# Designing a minibinder for WrbA

The target is WrbA, a multimeric flavodoxin from Lactobacillaceae.

Target sequence: MTVLFINGSPRKTGNTAALGERLLHQVPHTTWHLTDYALHFEHDQRETGRPQQDLTDDYEQLMTQFATFDDIVLGTPVYWYGMTGQLKVFMDRWFDSYTHDFPFAGKRLYLLVVGADQPQIKATGITQAVQYSCDWLHMHFQGATVITADGPDDVRQLTTLPASYAALAAKLQDAY

The site is an alanine-rich helix near the end of this sequence, together with the loop leading into it. A 79-residue minibinder faces it with two helices.

Starting binder: SRYKNMTERERDGLLALLYQIKIMEANDPSSPEFQQAVATMEEAMEMAELSDEEIEEVRELVAGGKLAEARQMIEEMLQ

Predicted starting complex, target first:
């Protein structure tokens, strides 16, 4: 199975999507725009005894597909120096999947971050959260590239991408 | 080997450098693509924490058009 690109941006044609499209241009991939799916907040049912499957939304269908990918690219703009709510809601649900023996282990995860306000300095919490989540789930965090972009089409017009982007591109090309 | 003792950041820097050299090999030296790869090469060498001697050797190979030799040097570091 190919690479999965998960776009956590509320904008399907914005800079985050553009960065993922550019990174994966020559790499076979499937794209999810999280804004297309119904995802309820994590509803911890451990103390009530109710099954977590009371939540009717798109999460289970997405994770059935997620299980088939070995390489996952997560993309998020910087919203208040963190990842988007859509992406966070999706990741919060991973706890339920984990407790039901979902096969996270061994998957490679790549992170794309786009922000306007010095994201290399101010959005490091996004990278740390993803790295520690990968470590806990025994996924293999492959690194992040953090791109400064201000206007809605800025990523499409960039002529220079950082060494961190090149590192991710190299890893993805070796895989495919 | 150097790869076995290097940090993940240093390894990523070498991978990025290798990627830029491959871009240089595929493009005319006067092209925007080549010129941008040269600029990103410098950042990649810093990320890889190459010694001053290694940095100058890469620069000399690239400036002399010996791109295959530069690529081989980096590939050996990754071994």
């Amino acid at each position: 199975m190919t690479v999965l690109f998960i776009n956590g941006s509320p904008r399907k044609t914005g800079n985050t999507a553009a960065l993922g499209e550019r990174l994966l241009h020559q790499v076979p991939h499937t794209t999810w725009h999280l804004t297309d799916y119904a995802l309820h907040f994590e509803h911890d049912q451990r103390e009530t005894g109710r099954p977590q499957q009371d939540l009717t939304d798109d999460y289970e269908q997405l994770m059935t597909q997620f299980a088939t990918f070995d390489d996952i690219v997560l993309g998020t703009p910087v919203y208040w120096y963190g990842m988007t709510g859509q992406l966070k809601v999706f990741m919060d649900r991973w706890f339920d999947s984990y407790t039901h023996d979902f096969p996270f282990a061994g998957k490679r995860l790549y992170l794309l971050v786009v922000g306007a306000d010095q994201p290399q300095i101010k959005a490091t919490g996004i990278t740390q959260a993803v790295q520690y989540s990968c470590d806990w789930l025994h996924m293999h965090f492959q690194g992040a590239t953090v791109i400064t972009a201000d206007g809605p089409d800025d990523v499409r017009q960039l002529t220079t991408l950082p060494a961190s982007y090149a590192a991710l591109a190299a890893k993805l090309q070796d895989a495919y | 080997s150097r790869y076995k003792n290097m940090t993940e950041r240093e390894r990523d820097g070498l991978l990025a450098l290798l990627y830029q050299i491959k871009i240089m090999e595929a493009n005319d030296p006067s092209s925007p693509e080549f010129q941008q790869a040269v600029a990103t090469m410098e950042e990649a060498m810093e990320m890889a924490e190459l010694s001053d001697e290694e940095i100058e050797e890469v620069r000399e190979l690239v400036a002399g058009g010996k791109l295959a030799e530069a690529r081989q040097m980096i590939e050996e570091m990754l071994q």

Initially, binder helix 1 lies along the target from Ala163 to Gln173, while helix 2 meets Thr159, Pro162 and Ala163. Residues numbered above 79 are always the target's, and the rest are the binder's. All structures and binding effects here are predicted by computer, not measured. Each candidate is compared with its parent, the best design so far.

## The faces of the two binder helices

Phe34 has no steady target contact, and Thr40 rests on Ala163. Should we expect Phe34Tyr with Thr40Val to leave binding intact or change it? Change it, for the worse, the prediction says. No reliable complex emerges, so contacts cannot show which edit is responsible.

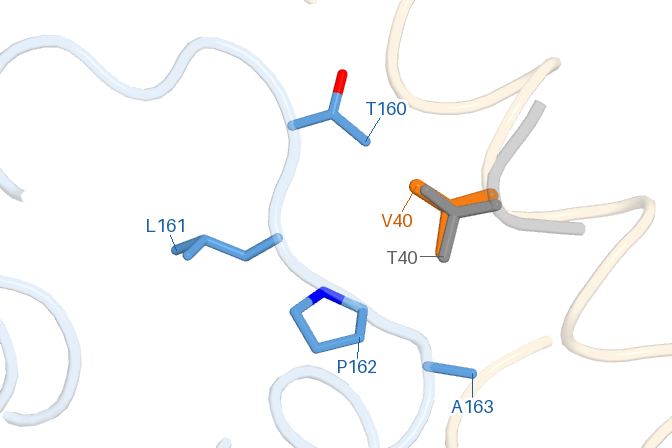
Thr40Val near target Thr160 to Ala163, with the old side chain gray, the new one orange and target residues blue. Each close-up shows one of several predicted models, with close polar atoms joined by dashes; a bond that most other predictions lack is treated as absent in the text.

Does predicted binding get worse or better if Thr40Val comes instead with Met24Gln, at a position without steady target contact? Much worse, most likely. The binder's placement is again uncertain. These candidates share Val40, but neither tests it alone.

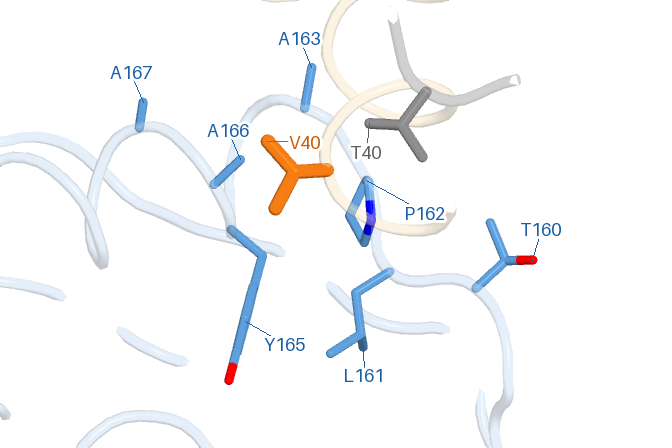
Thr40Val, overlaid on the parent's pose, near target Thr160 to Ala167.

Ala16 nestles against Ala163, Ala166 and Ala167, Gln36 touches Thr159, and Met47 touches Ala163. Glu43 lies against Pro162 and Ala163 and hydrogen-bonds to the latter's backbone. Would Ala16Gly, Gln36Leu, Glu43Pro and Met47Tyr be expected to raise or lower binding? Lower it sharply, most likely. No dependable pose remains. Glycine and proline both tend to destabilize helices, which may compound the removal of contacting side chains.

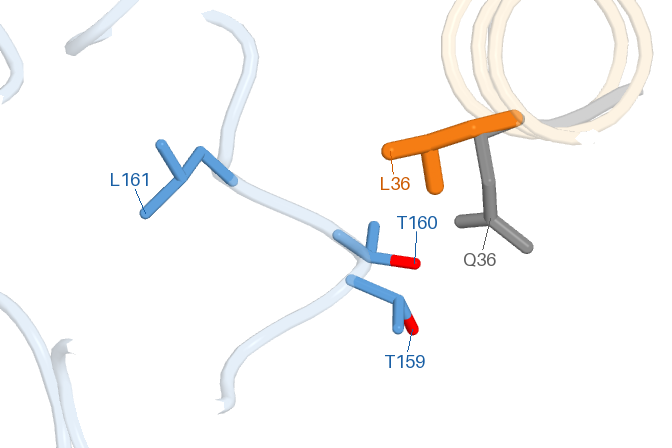
Gln36Leu, overlaid on the parent's pose, near target Thr159, Thr160 and Leu161.

## Along the target's alanine-rich helix

Leu15 leans on Lys171, and Gln20 grazes Ala166. How does a candidate with Leu15Tyr, Ala16Val, Gln20Tyr and Glu43Met compare with the parent? It probably underperforms by a wide margin, and it cannot be placed with confidence. Extra bulk may crowd the closely fitted helices, and methionine cannot reproduce the glutamate's hydrogen bond.

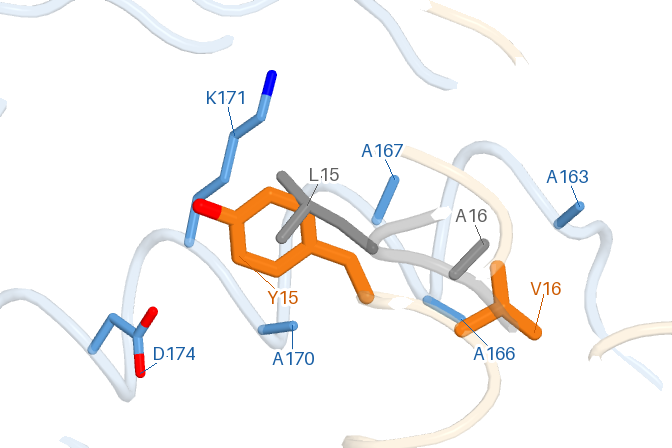
Ala16Val and Leu15Tyr near target Ala163, Ala166, Ala167, Ala170, Lys171 and Asp174.

Asp12 touches Ala167 and forms a salt bridge with Lys171, while Tyr19 covers Ala166, Ala169, Ala170 and Gln173. What do Asp12Leu, Tyr19Ser, Gln36Glu and Glu43Asp do to predicted affinity? They greatly lower it, leaving no credible pose. Losing both a charge pair and a broad ring is plausibly costly, though the edits cannot be separated.

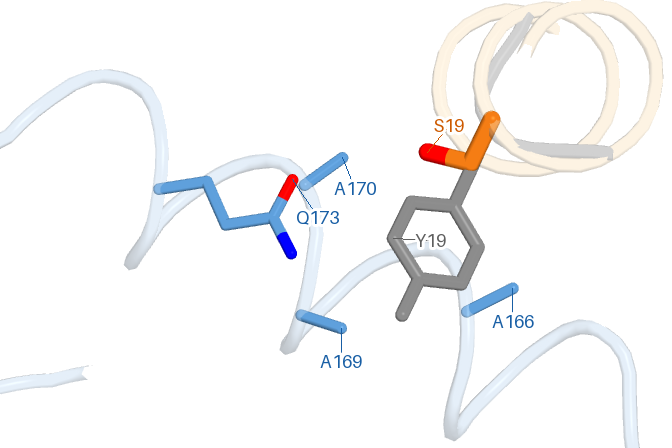
Tyr19Ser, overlaid on the parent's pose, near target Ala166, Ala169, Ala170 and Gln173.

Gln20 only brushes Ala166, and Ala44 only brushes Ala163. Should we expect Gln20Lys with Ala44Gln to change binding? Yes, much for the worse in the prediction. The complex is unresolved. Long polar side chains may suit these alanines poorly, since methyl groups offer them no partner.

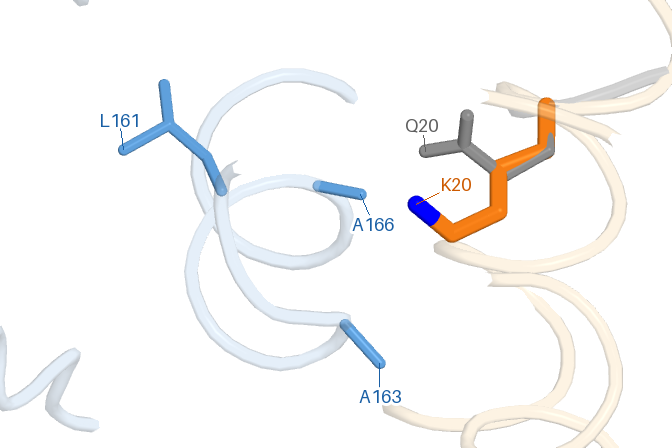
Gln20Lys, overlaid on the parent's pose, near target Leu161, Ala163 and Ala166.

Ala16 and Glu43 both contact Ala163. Does modelled binding get worse or better with Ala16Asn and Glu43Gln? Far worse, most likely, with no trustworthy placement. Asparagine may be too large and polar for the tight spot at 16, and uncharged glutamine may be a weaker partner for the target's backbone.

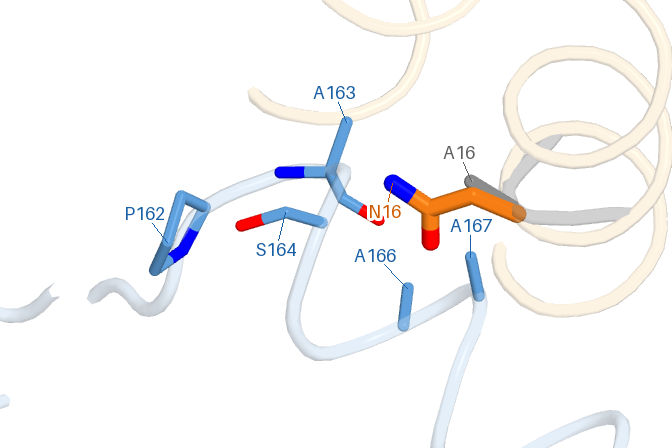
Ala16Asn, overlaid on the parent's pose, near target Pro162, Ala163, Ser164, Ala166 and Ala167.

Would Leu15Arg, where leucine meets Lys171, and Ala44Gly, at the fringe of Ala163, raise or lower predicted binding? Lower it, most likely. No convincing complex forms. Arginine brings positive charge close to a lysine, and glycine may loosen helix 2.

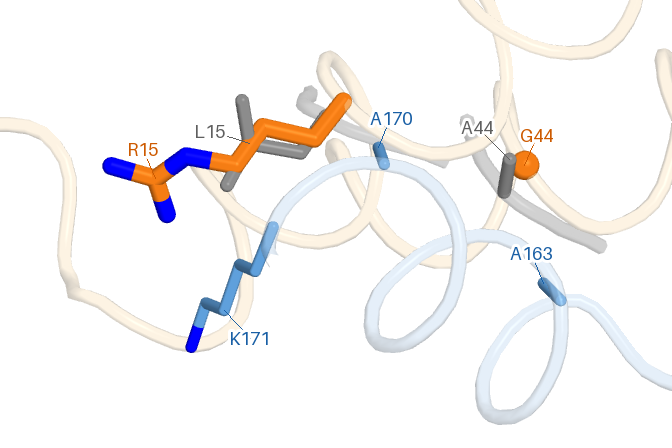
Leu15Arg and Ala44Gly near target Ala163, Ala170 and Lys171.

## From Pro162 to Gln173

Gln20 skims Ala166, and Thr40 sits on Ala163. How does Gln20Leu with Thr40Val compare with the parent? It probably outperforms it by a wide margin. Leu20 now rests firmly on Ala166, and Val40 reaches Pro162 as well as Ala163. Both edits replace polar groups with hydrocarbon against a nonpolar patch, which likely explains the gain.

Val40 also appeared in two poorer candidates, so either Leu20 is decisive or those other partner edits masked a benefit. Both edits are carried forward in the new parent.

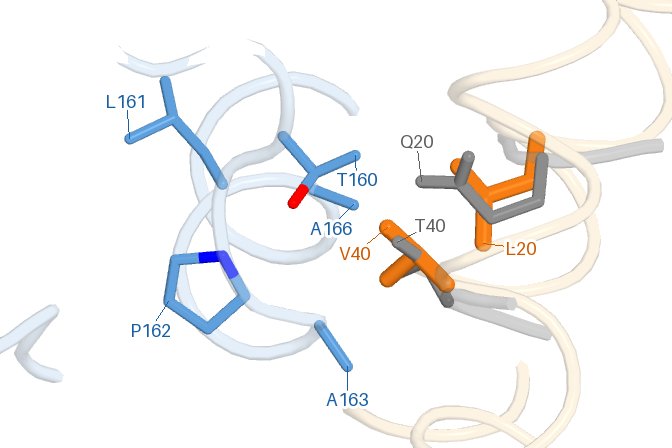
Thr40Val and Gln20Leu near target Thr160 to Ala163 and Ala166.

Asp12 still touches Ala167 and pairs with Lys171, while Ala39 has no steady contact. What do Asp12Ala and Ala39Leu do to computed affinity? It drops steeply, and the pose becomes unreliable. The missing salt bridge is a natural suspect, although leucine's bulk could also interfere.

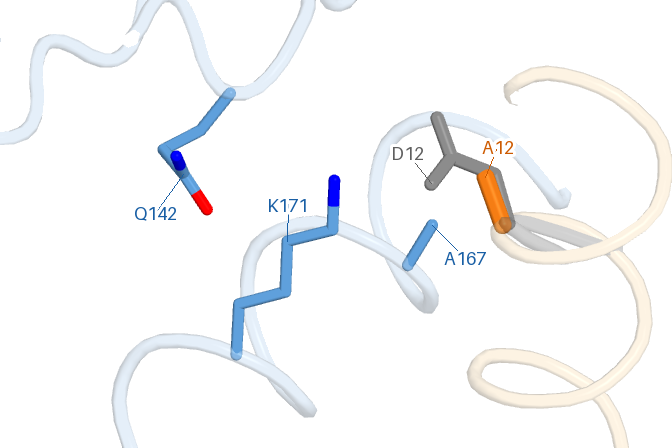
Asp12Ala, overlaid on the parent's pose, near target Gln142, Ala167 and Lys171.

Tyr19 spans Ala166, Ala169, Ala170 and Gln173, and Val40 covers Pro162 and Ala163. Should we expect Tyr19Trp with Val40His to leave binding intact? No, it is predicted to become much weaker. No pose is well supported. Both replacements are larger and may not fit, and histidine returns polarity to a nonpolar contact.

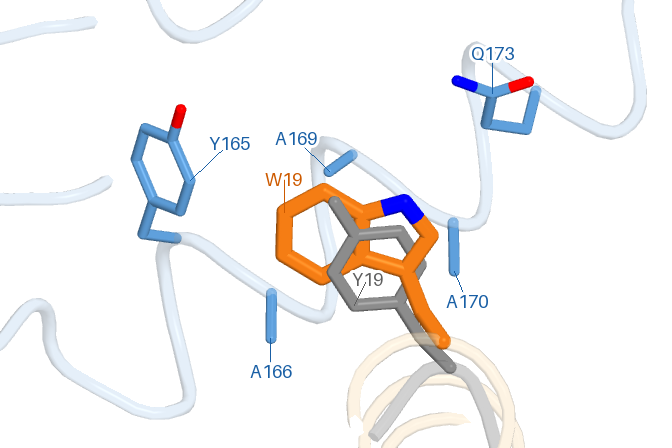
Tyr19Trp near target Tyr165, Ala166, Ala169, Ala170 and Gln173.

Leu15 lies on Lys171, and Glu43 holds Pro162 and Ala163. Does predicted binding get worse or better with Leu15Ala and Glu43Asp? Much worse, most likely. Ala15 merely grazes Ala170, and Asp43 hardly reaches Ala163, losing the hydrogen bond. Asp12 also slips off Ala167, and Ala16 off Ala163. Aspartate keeps the negative charge, which suggests that length matters at 43, although the shortening at 15 may share the blame.

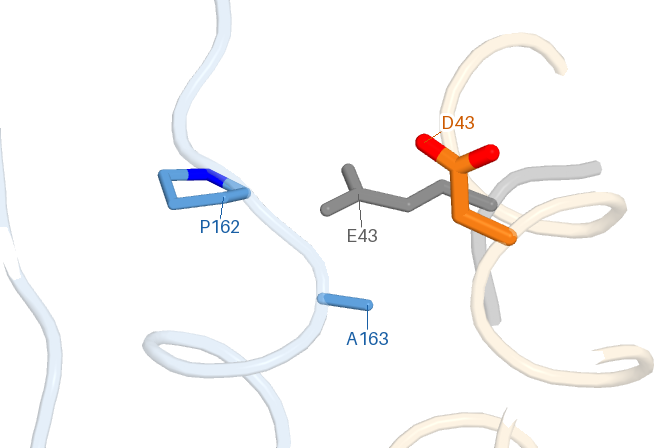
Glu43Asp near target Pro162 and Ala163.

## The target loop and the ends of the site

In this parent, Gln36 lies against Thr159 and hydrogen-bonds to its backbone, while Glu10, Met24 and Leu50 make no steady contact. Would Glu10Ala, Met24Gln, Gln36Ser and Leu50Met be expected to raise or lower binding? Raise it, most likely. Ser36 keeps the hydrogen bond but gives up the packing, the other edited positions still lack steady contacts, and Asp12 no longer rests on Ala167. These contacts do not explain the gain. All four edits pass into the new parent, including Gln24, seen earlier in a much poorer candidate.

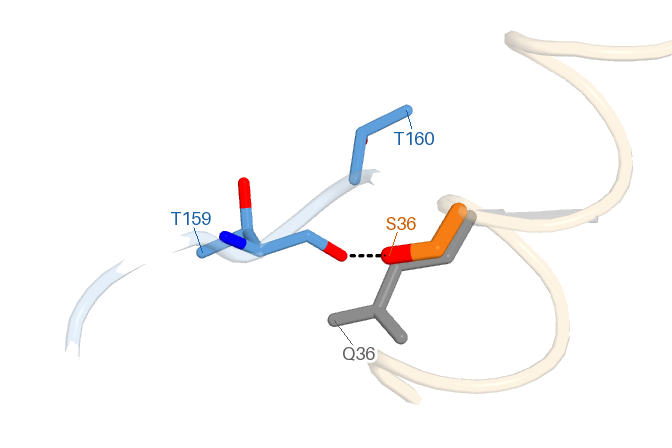
Gln36Ser near target Thr159 and Thr160.

Ala39 now brushes Thr160, and Val40 lies over Pro162 and Ala163. How does Ala39Asn with Val40Ser compare with the parent? It probably underperforms. Asn39 still only skims Thr160, while Ser40 trades valine's packing for a hydrogen bond to the Leu161 backbone. Nonpolar coverage seems worth more here than that bond.

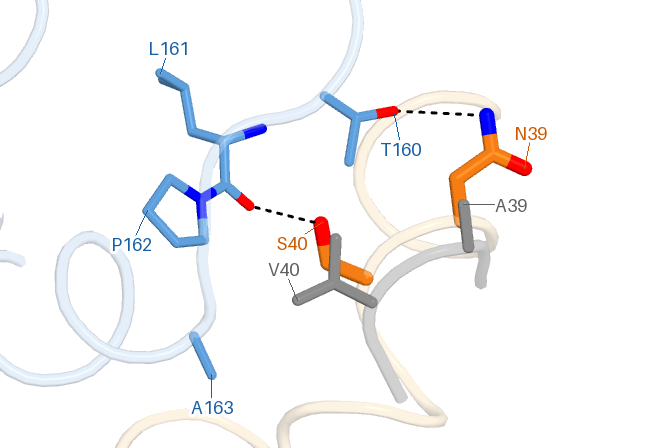
Val40Ser and Ala39Asn near target Thr160, Leu161, Pro162 and Ala163.

Tyr19 and Glu43 keep their original contacts, and Ala39 and Ala44 lightly touch Thr160 and Ala163, respectively. What do Tyr19Phe, Ala39Ser, Glu43Leu and Ala44Ser do to predicted affinity? They lower it greatly, and no reliable pose survives. Leucine cannot make the side-chain hydrogen bond at 43, but with the other edits present, this says little about the tyrosine hydroxyl.

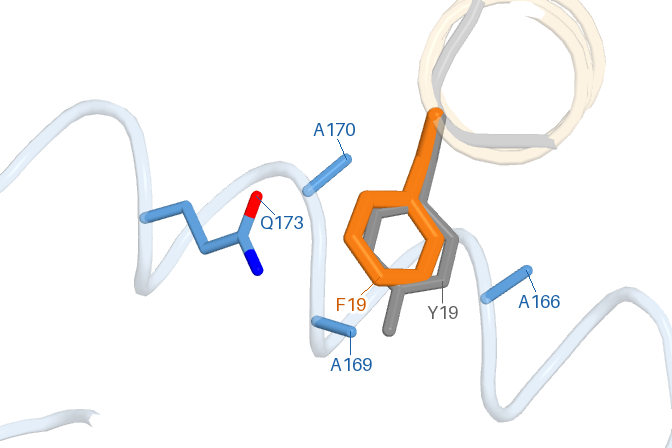
Tyr19Phe, overlaid on the parent's pose, near target Ala166, Ala169, Ala170 and Gln173.

Leu15 touches Lys171, and Ser36 bonds to the Thr159 backbone. Should we expect Leu15Ile with Ser36Asn to leave binding intact or change it? Change it, for the better, the prediction says. Ile15 contacts both Lys171 and Tyr176, and Asn36 keeps the hydrogen bond while adding packing on Thr160.

Elsewhere, Leu18 meets Tyr176, and Tyr19 gains a contact with Ala175 and a hydrogen bond to Gln173. The interface now takes in the target's tail, a plausible source of the gain, though neither edit is tested alone. Both are carried forward.

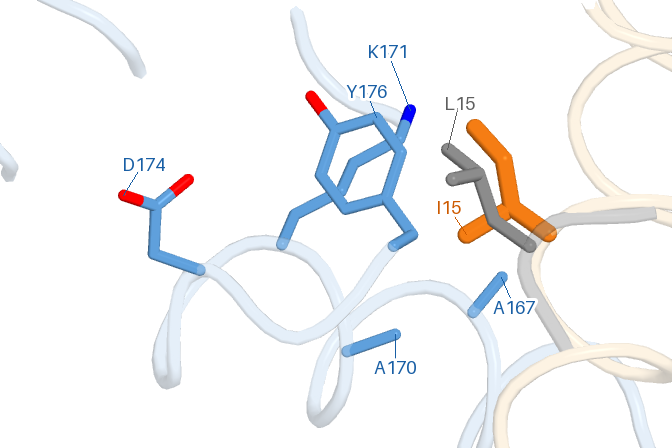
Leu15Ile near target Ala167, Ala170, Lys171, Asp174 and Tyr176.

Lys22 hydrogen-bonds to the backbone of Ala175, as Glu43 does to that of Ala163. Does modelled binding get worse or better with Lys22Gln and Glu43Lys? Far worse, most likely, with no dependable complex. Ala163 sits at the start of a helix, where exposed backbone NH groups generally favor negative charge, so lysine is probably a poor match. The edit at 22 may add to the loss.

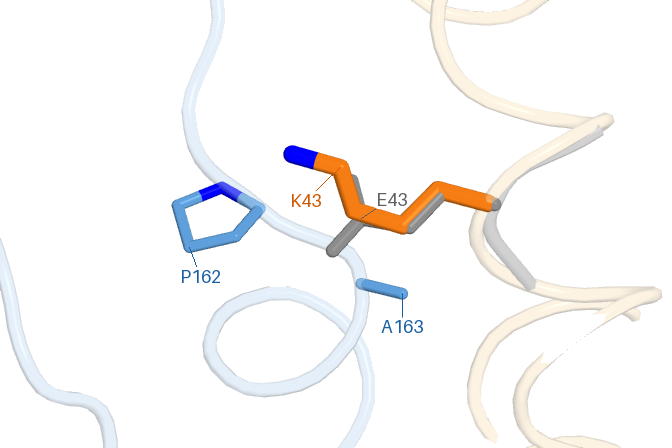
Glu43Lys, overlaid on the parent's pose, near target Pro162 and Ala163.

## What this target wants from a binder

The best design is the candidate that introduced Ile15 and Asn36. It also carries Glu10Ala, Gln20Leu, Met24Gln, Thr40Val and Leu50Met. It is predicted to bind far better than the starting design, with a confidently modelled interface.

Final binder: SRYKNMTERARDGLIALLYLIKIQEANDPSSPEFQNAVAVMEEAMEMAEMSDEEIEEVRELVAGGKLAEARQMIEEMLQ

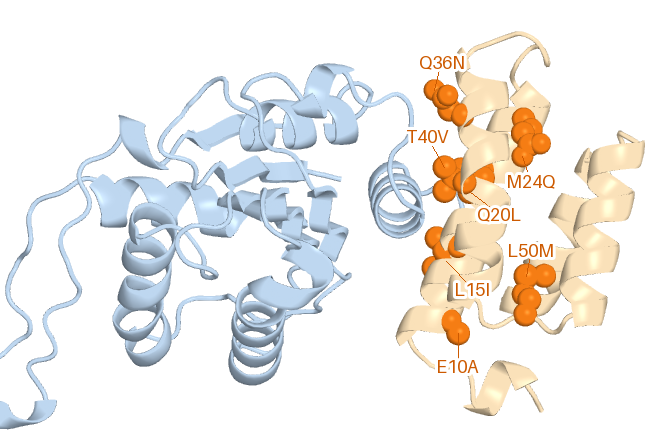
The final complex, with the target pale blue, the binder pale orange and side chains that differ from the start as orange spheres.

The predictions favor a closely fitted, nonpolar center. Small Ala16 sits among the target's alanines, Leu20 covers Ala166, Val40 covers Pro162 and Ala163, and Met47 meets Ala163 and Ser164. Tyr19 lies broadly along the target helix and bonds to Gln173, while the aliphatic Ile15 and Leu18 engage Tyr176.

Around this center, they favor well-placed polar groups: acidic Asp12 opposite Lys171, Lys22 at the Ala175 backbone, a neutral hydrogen-bonding residue such as Asn36 at the Thr159 backbone, and the long, acidic Glu43 at the Ala163 backbone. Every candidate that replaces Glu43 fares much worse, although each also carries other edits.

The predictions argue against extra bulk at 16, large or polar replacements for Val40, positive charge at 15, 20 or 43, and glycine or proline within the contacting helices. Because the edits always come in groups, each of these preferences is an inference from combinations.